Designing a minibinder against a bacterial protein-tyrosine-phosphatase

A lone phenylalanine stands out at this site, set in an acidic loop beside a helix that mixes leucines with charged side chains. It belongs to our target, a protein-tyrosine-phosphatase from Gammaproteobacteria, and facing it is a 66-residue helical minibinder. Nothing here is measured at the bench: structures and effects on binding are all computed.

The target sequence: MNYKEINSILFVCMGNICRSPSAEAVFRHKVKEKGISLIIDSAGTTGSHAREKPDHRAQKIGTERGYSFDKIKARKVIVEDFTKFDLVLAMDEHNVKELKKLAPEHLHEKIQLFLEYADNFEEREVPDPYYGGARGFKLVLDLVEDASDGLLKKLA

The starting binder: QFSEESQQLLRYTERALRKYRELPIAGELLAAYERFRATGSDADYDALYEVLREAIEEGREAERRQ

Computed backbone of the complex, before any changes:
Amino acid sequence: MNYKEINSILFVCMGNICRSPSAEAVFRHKVKEKGISLIIDSAGTTGSHAREKPDHRAQKIGTERGYSFDKIKARKVIVEDFTKFDLVLAMDEHNVKELKKLAPEHLHEKIQLFLEYADNFEEREVPDPYYGGARGFKLVLDLVEDASDGLLKKLA
Amino acid sequence: QFSEESQQLLRYTERALRKYRELPIAGELLAAYERFRATGSDADYDALYEVLREAIEEGREAERRQ
């Protein structure tokens, strides 16, 4: 993949209220720190939370670390996303499967697991923290931060 | 009997111990890891979590200096 040609990145989880909003917030913050200009967004494989703000627990813990969730609202992935975004980063394999059902076959190469970019964690998937406590949301941020740093090394 | 979050923290720490075995913080990380494994307490979880974050940041700093 030619990382110099990546100008737009979409983060995807199931509901777009916990994991992918956190990834969007973290990555947007880190690209701003590096002076990199990218189109960054997030979406869900379902529309069940459409127009909702990110989960309050995700926002609380993320803002304590200095990340902004302003203007993030949940939405469902649409087929046009696969032409609009150069890279589509899924939180888990179930997200990948659902995305491939929607995306035209020739665009499937845009779909990757976000944690493939992680340097300090062997996990391939970001666990869904929805039914857990604050510790789960902290661990999600740790994974997302690491994968964000790894991806930035390739974009630099 | 460890919760899902505790099992995750232990796995993350085990990876960091392998990757950063030569960093100054490695001894402290191992001690916190073994203490949490022995007690399972909330206090030892939190202590391990903080040392793990420090170890990862120290590792990132070492890589930036290369």
């Amino acid at each position: 993949m030619n990382y110099k040609e990546i100008n737009s990145i979409l983060f995807v989880c199931m509901g777009n209220i916990c994991r992918s909003p956190s990834a969007e917030a973290v990555f947007r913050h880190k690209v701003k720190e590096k002076g990199i200009s990218l189109i960054i967004d997030s979406a869900g494989t379902t529309g069940s939370h459409a127009r909702e703000k990110p989960d309050h627990r995700a926002q609380k813990i993320g803002t304590e670390r200095g990340y902004s969730f302003d203007k993030i609202k949940a939405r469902k992935v649409i087929v046009e996303d696969f032409t609009k975004f150069d890279l589509v980063l899924a939180m888990d394999e179930h997200n990948v499967k659902e995305l491939k059902k929607l995306a035209p076959e020739h665009l499937h190469e845009k779909i990757q697991l976000f944690l493939e970019y992680a340097d300090n964690f062997e996990e391939r998937e970001v666990p869904d923290p929805y039914y857990g406590g604050a510790r789960g949301f902290k661990l999600v941020l740790d994974l997302v931060e690491d994968a964000s740093d790894g991806l930035l090394k390739k974009l630099a | 009997q460890f919760s899902e979050e505790s099992q995750q923290l232990l796995r993350y720490t085990e990876r960091a111990l392998r990757k950063y075995r030569e960093l100054p913080i490695a001894g402290e990380l191992l001690a916190a890891y073994e203490r949490f494994r022995a007690t399972g307490s909330d206090a030892d979880y939190d202590a391990l979590y903080e040392v793990l974050r420090e170890a990862i940041e120290e590792g990132r700093e070492a890589e930036r200096r290369q």

Each design makes one swap in the best binder so far, which we call the reference. At the outset, that is the starting binder, which meets the target with helices 1 and 3.

1. We begin in the binder's helix 2, changing alanine 38 to arginine. The alanine has no lasting contact with the target. This design ranks about the same, so the reference stands. The arginine finds no steady partner either, which probably explains why it matters so little.

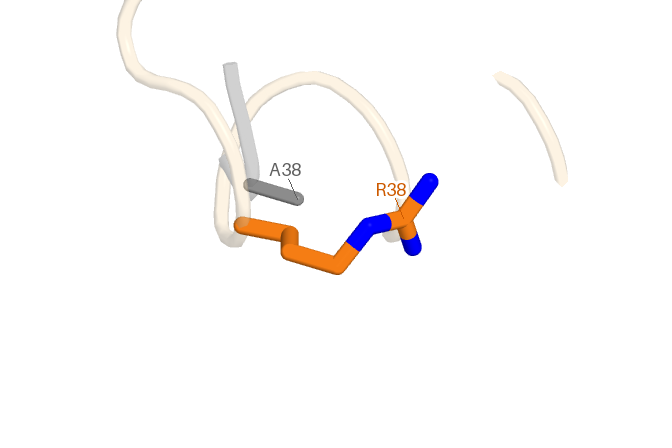
Alanine 38 to arginine, with the old side chain gray and the new one orange; target residues, blue in close-ups, are too distant to appear here. In every panel, a dashed line is a polar contact in that particular model; only those that persist from model to model count as bonds in the text.

2. In helix 3 we change tyrosine 45 to phenylalanine, where the tyrosine lies against the target's Arg135. The swap is predicted to impair binding, and the binder can no longer be placed reliably. Only the hydroxyl is gone, so it seems to contribute, though the contacts do not show how.

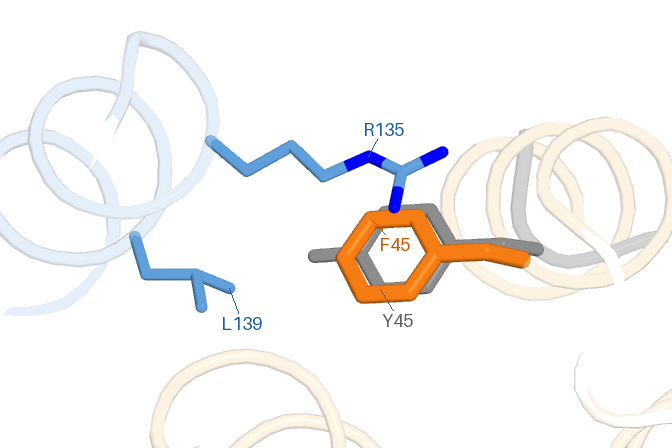
Tyrosine 45 to phenylalanine, beside the target's Arg135 and Leu139.

3. One turn along, we take tyrosine 49 to glutamine. The tyrosine hydrogen-bonds to the target's Arg65 and Asp142 and rests against Lys138, Leu139 and Asp142. The design ranks far worse, with no trustworthy binding geometry. Glutamine can form hydrogen bonds too, but it presumably lacks the reach and broad surface of the ring.

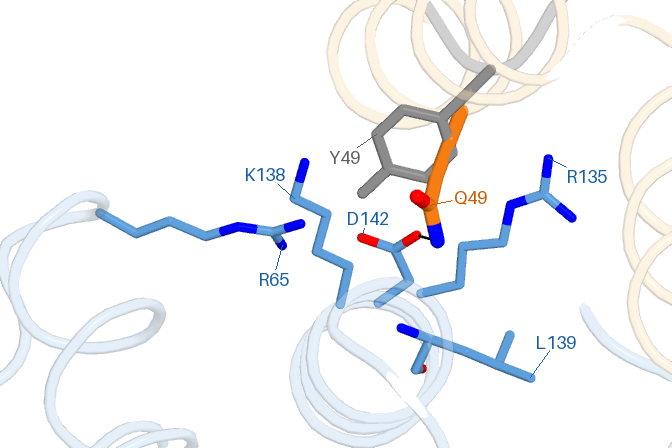
Tyrosine 49 to glutamine, with the target's Arg65, Lys138, Leu139 and Asp142.

4. Over in helix 1, we change arginine 11 to methionine. The arginine makes a salt bridge with the target's Glu123. This swap is predicted to be harmful, and the binder's position becomes uncertain. Methionine is long and flexible but neutral, so the missing charge is the likely cause.

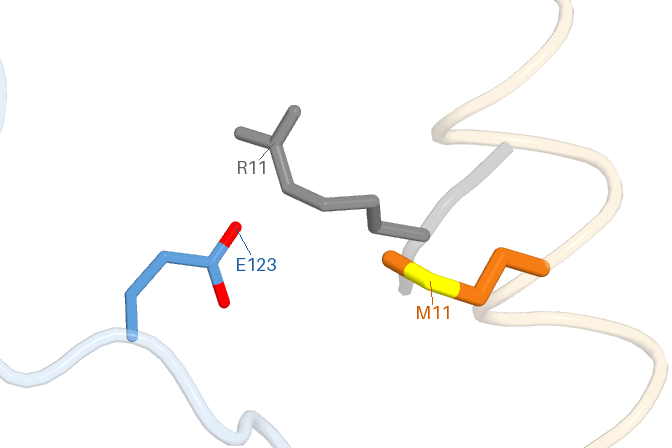
Arginine 11 to methionine, near the target's Glu123.

5. Now consider arginine 53 to proline, in helix 3. This arginine pairs with the target's Asp142 and Glu145, while sitting near the similarly charged Arg65. The result ranks far worse. No dependable complex emerges, but proline cannot make those salt bridges and, lacking a backbone amide hydrogen, probably disturbs the helix as well.

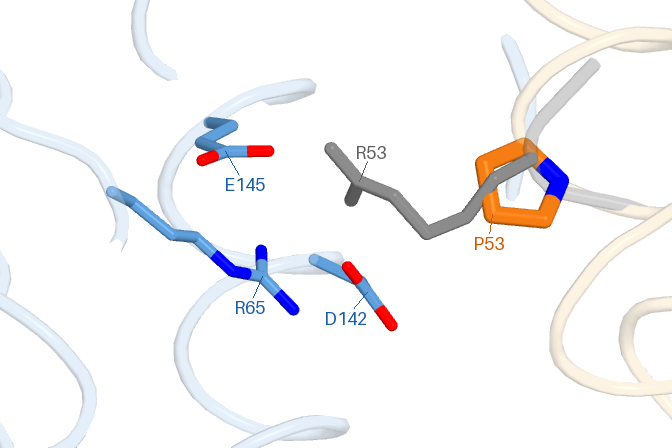
Arginine 53 to proline, overlaid on the reference's pose, with the target's Arg65, Asp142 and Glu145.

6. We return to the partner of the target's Glu123, changing arginine 11 to threonine. The design ranks worse, and how it would dock is unclear. With a small polar residue and a long nonpolar one both falling short, the simplest reading is that this position needs its positive charge.

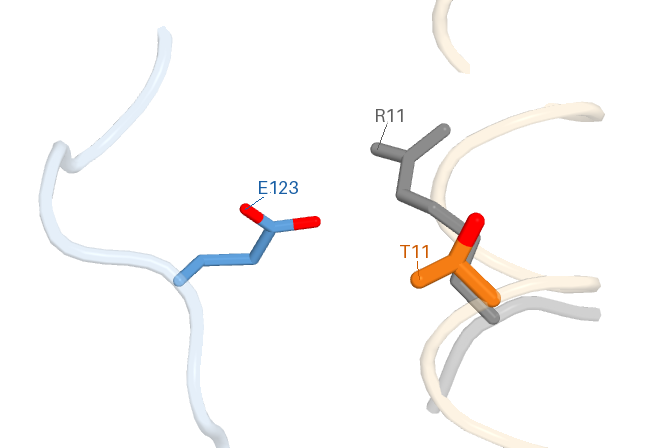
Arginine 11 to threonine, near the target's Glu123.

7. Next comes tyrosine 45 to leucine, replacing the ring that leans on the target's Arg135. This is predicted to be very harmful, and it leaves no convincing bound arrangement. The setback is larger than with phenylalanine, suggesting that a flat aromatic face suits the target's arginine better than a branched side chain does.

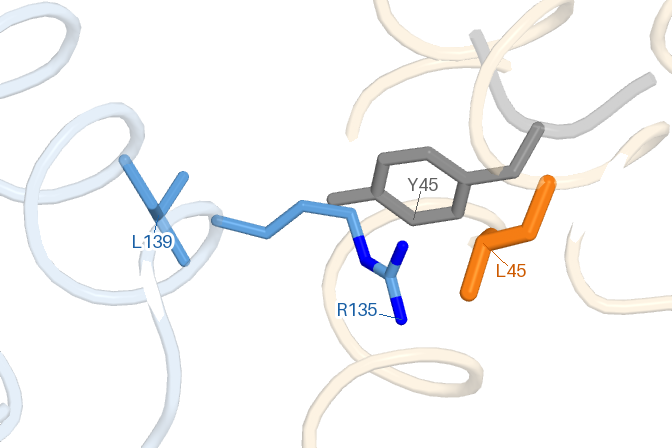
Tyrosine 45 to leucine, beside the target's Arg135 and Leu139.

8. Staying in helix 3, we change leucine 52 to tryptophan. The leucine makes no consistent contact with the target. This design ranks far better and becomes the reference. Trp52 settles against the target's Phe121 and Asp142, although the binder's Tyr12 loses touch with the target's Leu143. The large indole appears to fill space that leucine leaves open between the target's loop and helix.

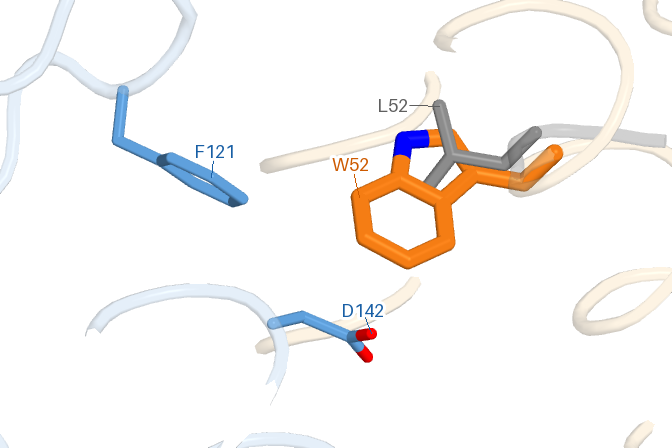
Leucine 52 to tryptophan, with the target's Phe121 and Asp142.

9. With Trp52 in place, we take tyrosine 49 to phenylalanine, at the residue that hydrogen-bonds to the target's Arg65 and Asp142. The swap is predicted to impair binding severely, and the complex cannot be modelled with confidence. Since the ring survives, the hydroxyl and its hydrogen bonds look central to this interface.

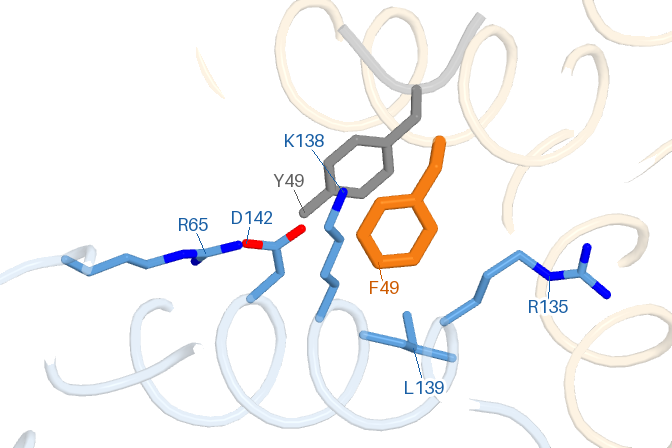
Tyrosine 49 to phenylalanine, among the target's Arg65, Lys138, Leu139 and Asp142.

10. Here we change arginine 53 to tyrosine, where the arginine bridges to the target's Asp142 and Glu145. The design ranks worse. Tyr53 lies against the target's Arg65 and Glu145 and hydrogen-bonds to both. Elsewhere, binder Glu5 gains a salt bridge to target Arg135, and binder Tyr12 a hydrogen bond to target Glu123. However, Glu5 leaves the target's Gly136 and Leu139, binder Gln8 also leaves Leu139, and binder Glu57 comes near the target's negative Glu145. The new bonds apparently cannot repay the lost salt bridges and packing.

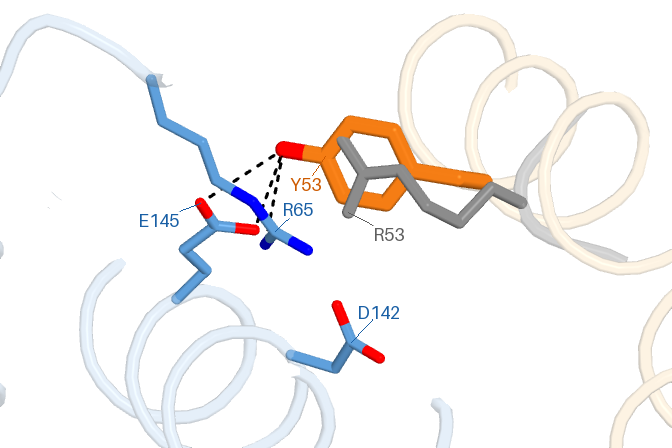
Arginine 53 to tyrosine, with the target's Arg65, Asp142 and Glu145.

11. Farther along helix 3, we change arginine 60 to glutamine. In the reference, the arginine forms a salt bridge with the target's Asp146. This design ranks far worse. Gln60 only grazes the target's Asn120 and Asp146, so it seems to give up a charge pair without gaining a firm substitute.

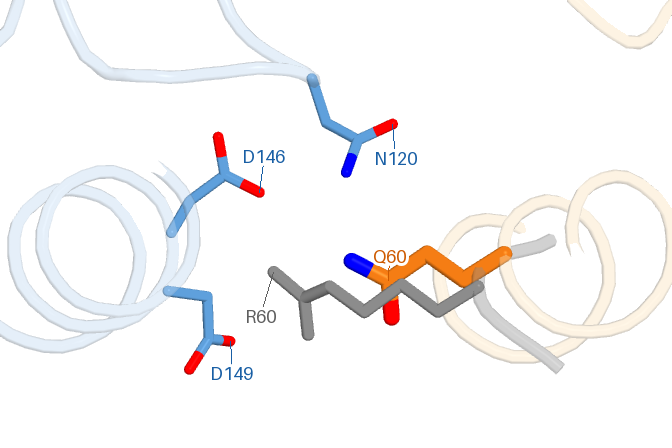
Arginine 60 to glutamine, near the target's Asn120, Asp146 and Asp149.

12. At the same position we try arginine 60 to asparagine, again replacing the partner of the target's Asp146. The swap is predicted to improve binding, and it joins Trp52 in the reference. Asn60 hydrogen-bonds to the target's Asn120. The salt bridge is evidently replaceable, and asparagine, one methylene shorter than glutamine, probably holds its amide at a better distance for this bond.

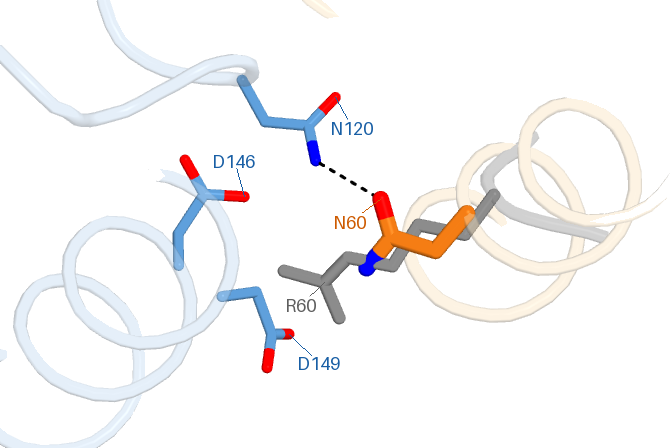
Arginine 60 to asparagine, near the target's Asn120, Asp146 and Asp149.

13. Early in helix 1, we change glutamate 5 to tryptophan. The glutamate nestles against the target's Arg135, Gly136 and Leu139. This is predicted to be strongly harmful. Trp5 keeps Gly136 and Leu139 and reaches the target's Pro127 and Pro129, but leaves Arg135. Binder Gln8 also parts from Leu139, and a backbone hydrogen bond between binder Asp42 and target Arg135 disappears. The bulky ring may win its contacts by unseating others.

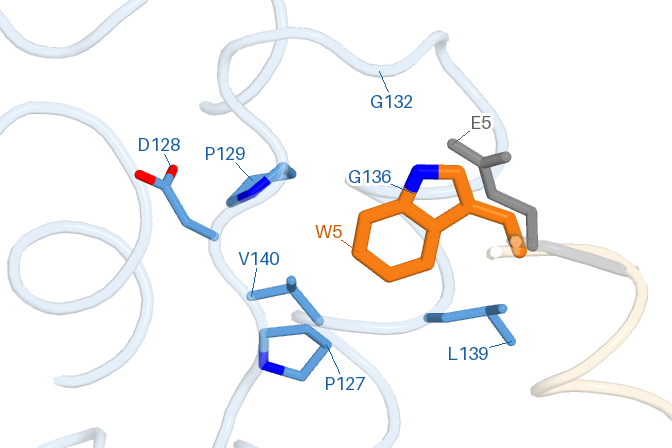
Glutamate 5 to tryptophan, with target residues including Pro127, Pro129, Gly136 and Leu139.

14. Also in helix 1, we take arginine 15 to tyrosine. In the current reference, the arginine touches the target's Glu122 and forms salt bridges with it and Glu123. The design ranks better and takes over as the reference. Tyr15 lies across the target's Asn120, Phe121 and Glu122. Covering this loop may be worth more than another charge, since the binder's Arg11 and Arg18 can still pair with those glutamates.

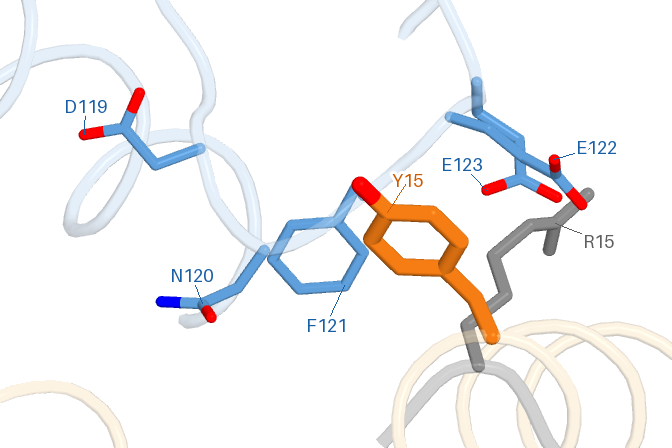
Arginine 15 to tyrosine, beside target residues Asp119 through Glu123.

15. One turn back, we change tyrosine 12 to arginine. The tyrosine sits among the target's Phe121, Glu123, Leu139 and Leu143. This swap is predicted to impair binding greatly. Arg12 keeps the nonpolar neighbours, forms salt bridges to the target's Glu123 and Asp142, and hydrogen-bonds to the backbone of Leu139. Meanwhile, the binder's Gln8, Arg11 and Tyr20 lose, respectively, packing with target Pro127, the bridge to Glu123 and packing with Asn120. Those losses, plus the cost of placing a charge in oily surroundings, probably outweigh the gains.

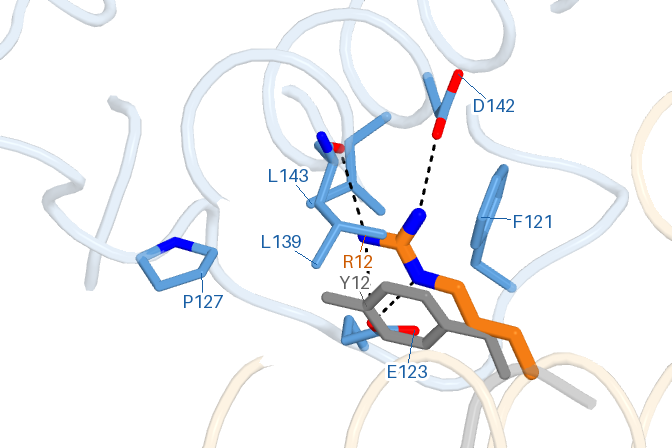
Tyrosine 12 to arginine, among the target's Phe121, Glu123, Leu139, Asp142 and Leu143.

16. Back in helix 3, we change tyrosine 45 to arginine, where the ring meets the target's Arg135. The design ranks far worse, and its placement on the target is unresolved. As with leucine, losing the ring is a likely cause, and here two positive charges may also repel.

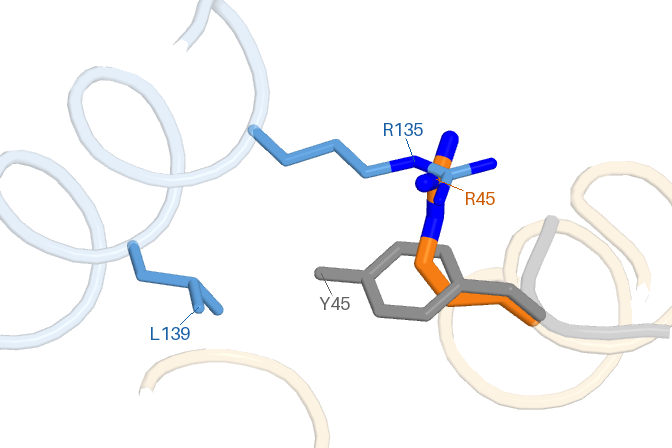
Tyrosine 45 to arginine, overlaid on the reference's pose, with the target's Arg135 and Leu139.

The best design overall carries three swaps: leucine 52 to tryptophan, arginine 60 to asparagine and arginine 15 to tyrosine. It ranks far better than the start, and its interface is predicted with confidence.

Its sequence: QFSEESQQLLRYTEYALRKYRELPIAGELLAAYERFRATGSDADYDALYEVWREAIEEGNEAERRQ

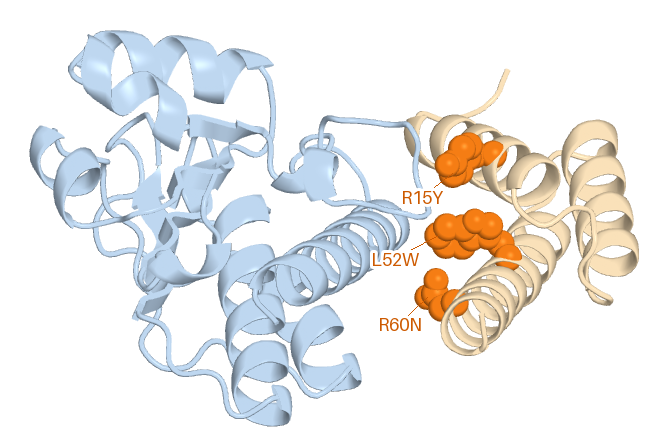
The whole final complex, with the target pale blue, the binder pale orange and the side chains that differ from the start as orange spheres.

So what does this target want? The predictions favor aromatic side chains around its Phe121, supplied by the binder's Tyr12, Tyr15 and Trp52. They favor tyrosine, hydroxyl included, at binder position 45 against the target's Arg135, and at position 49 between the target's Arg65 and Asp142. Around these rings, they favor arginine at binder position 11 for the target's Glu123, arginine at 53 for its Asp142 and Glu145, and the short amide of asparagine at 60 for its Asn120.

On the binder, the predictions argue against neutral replacements at 11 or 53, especially proline at 53, and against arginine at 12 or 45, tryptophan at 5 and glutamine at 60. Added bulk is favored where it appears to fill a gap, as at 52, and is best avoided where it loosens the binder's hold on the target's Arg135 and Leu139.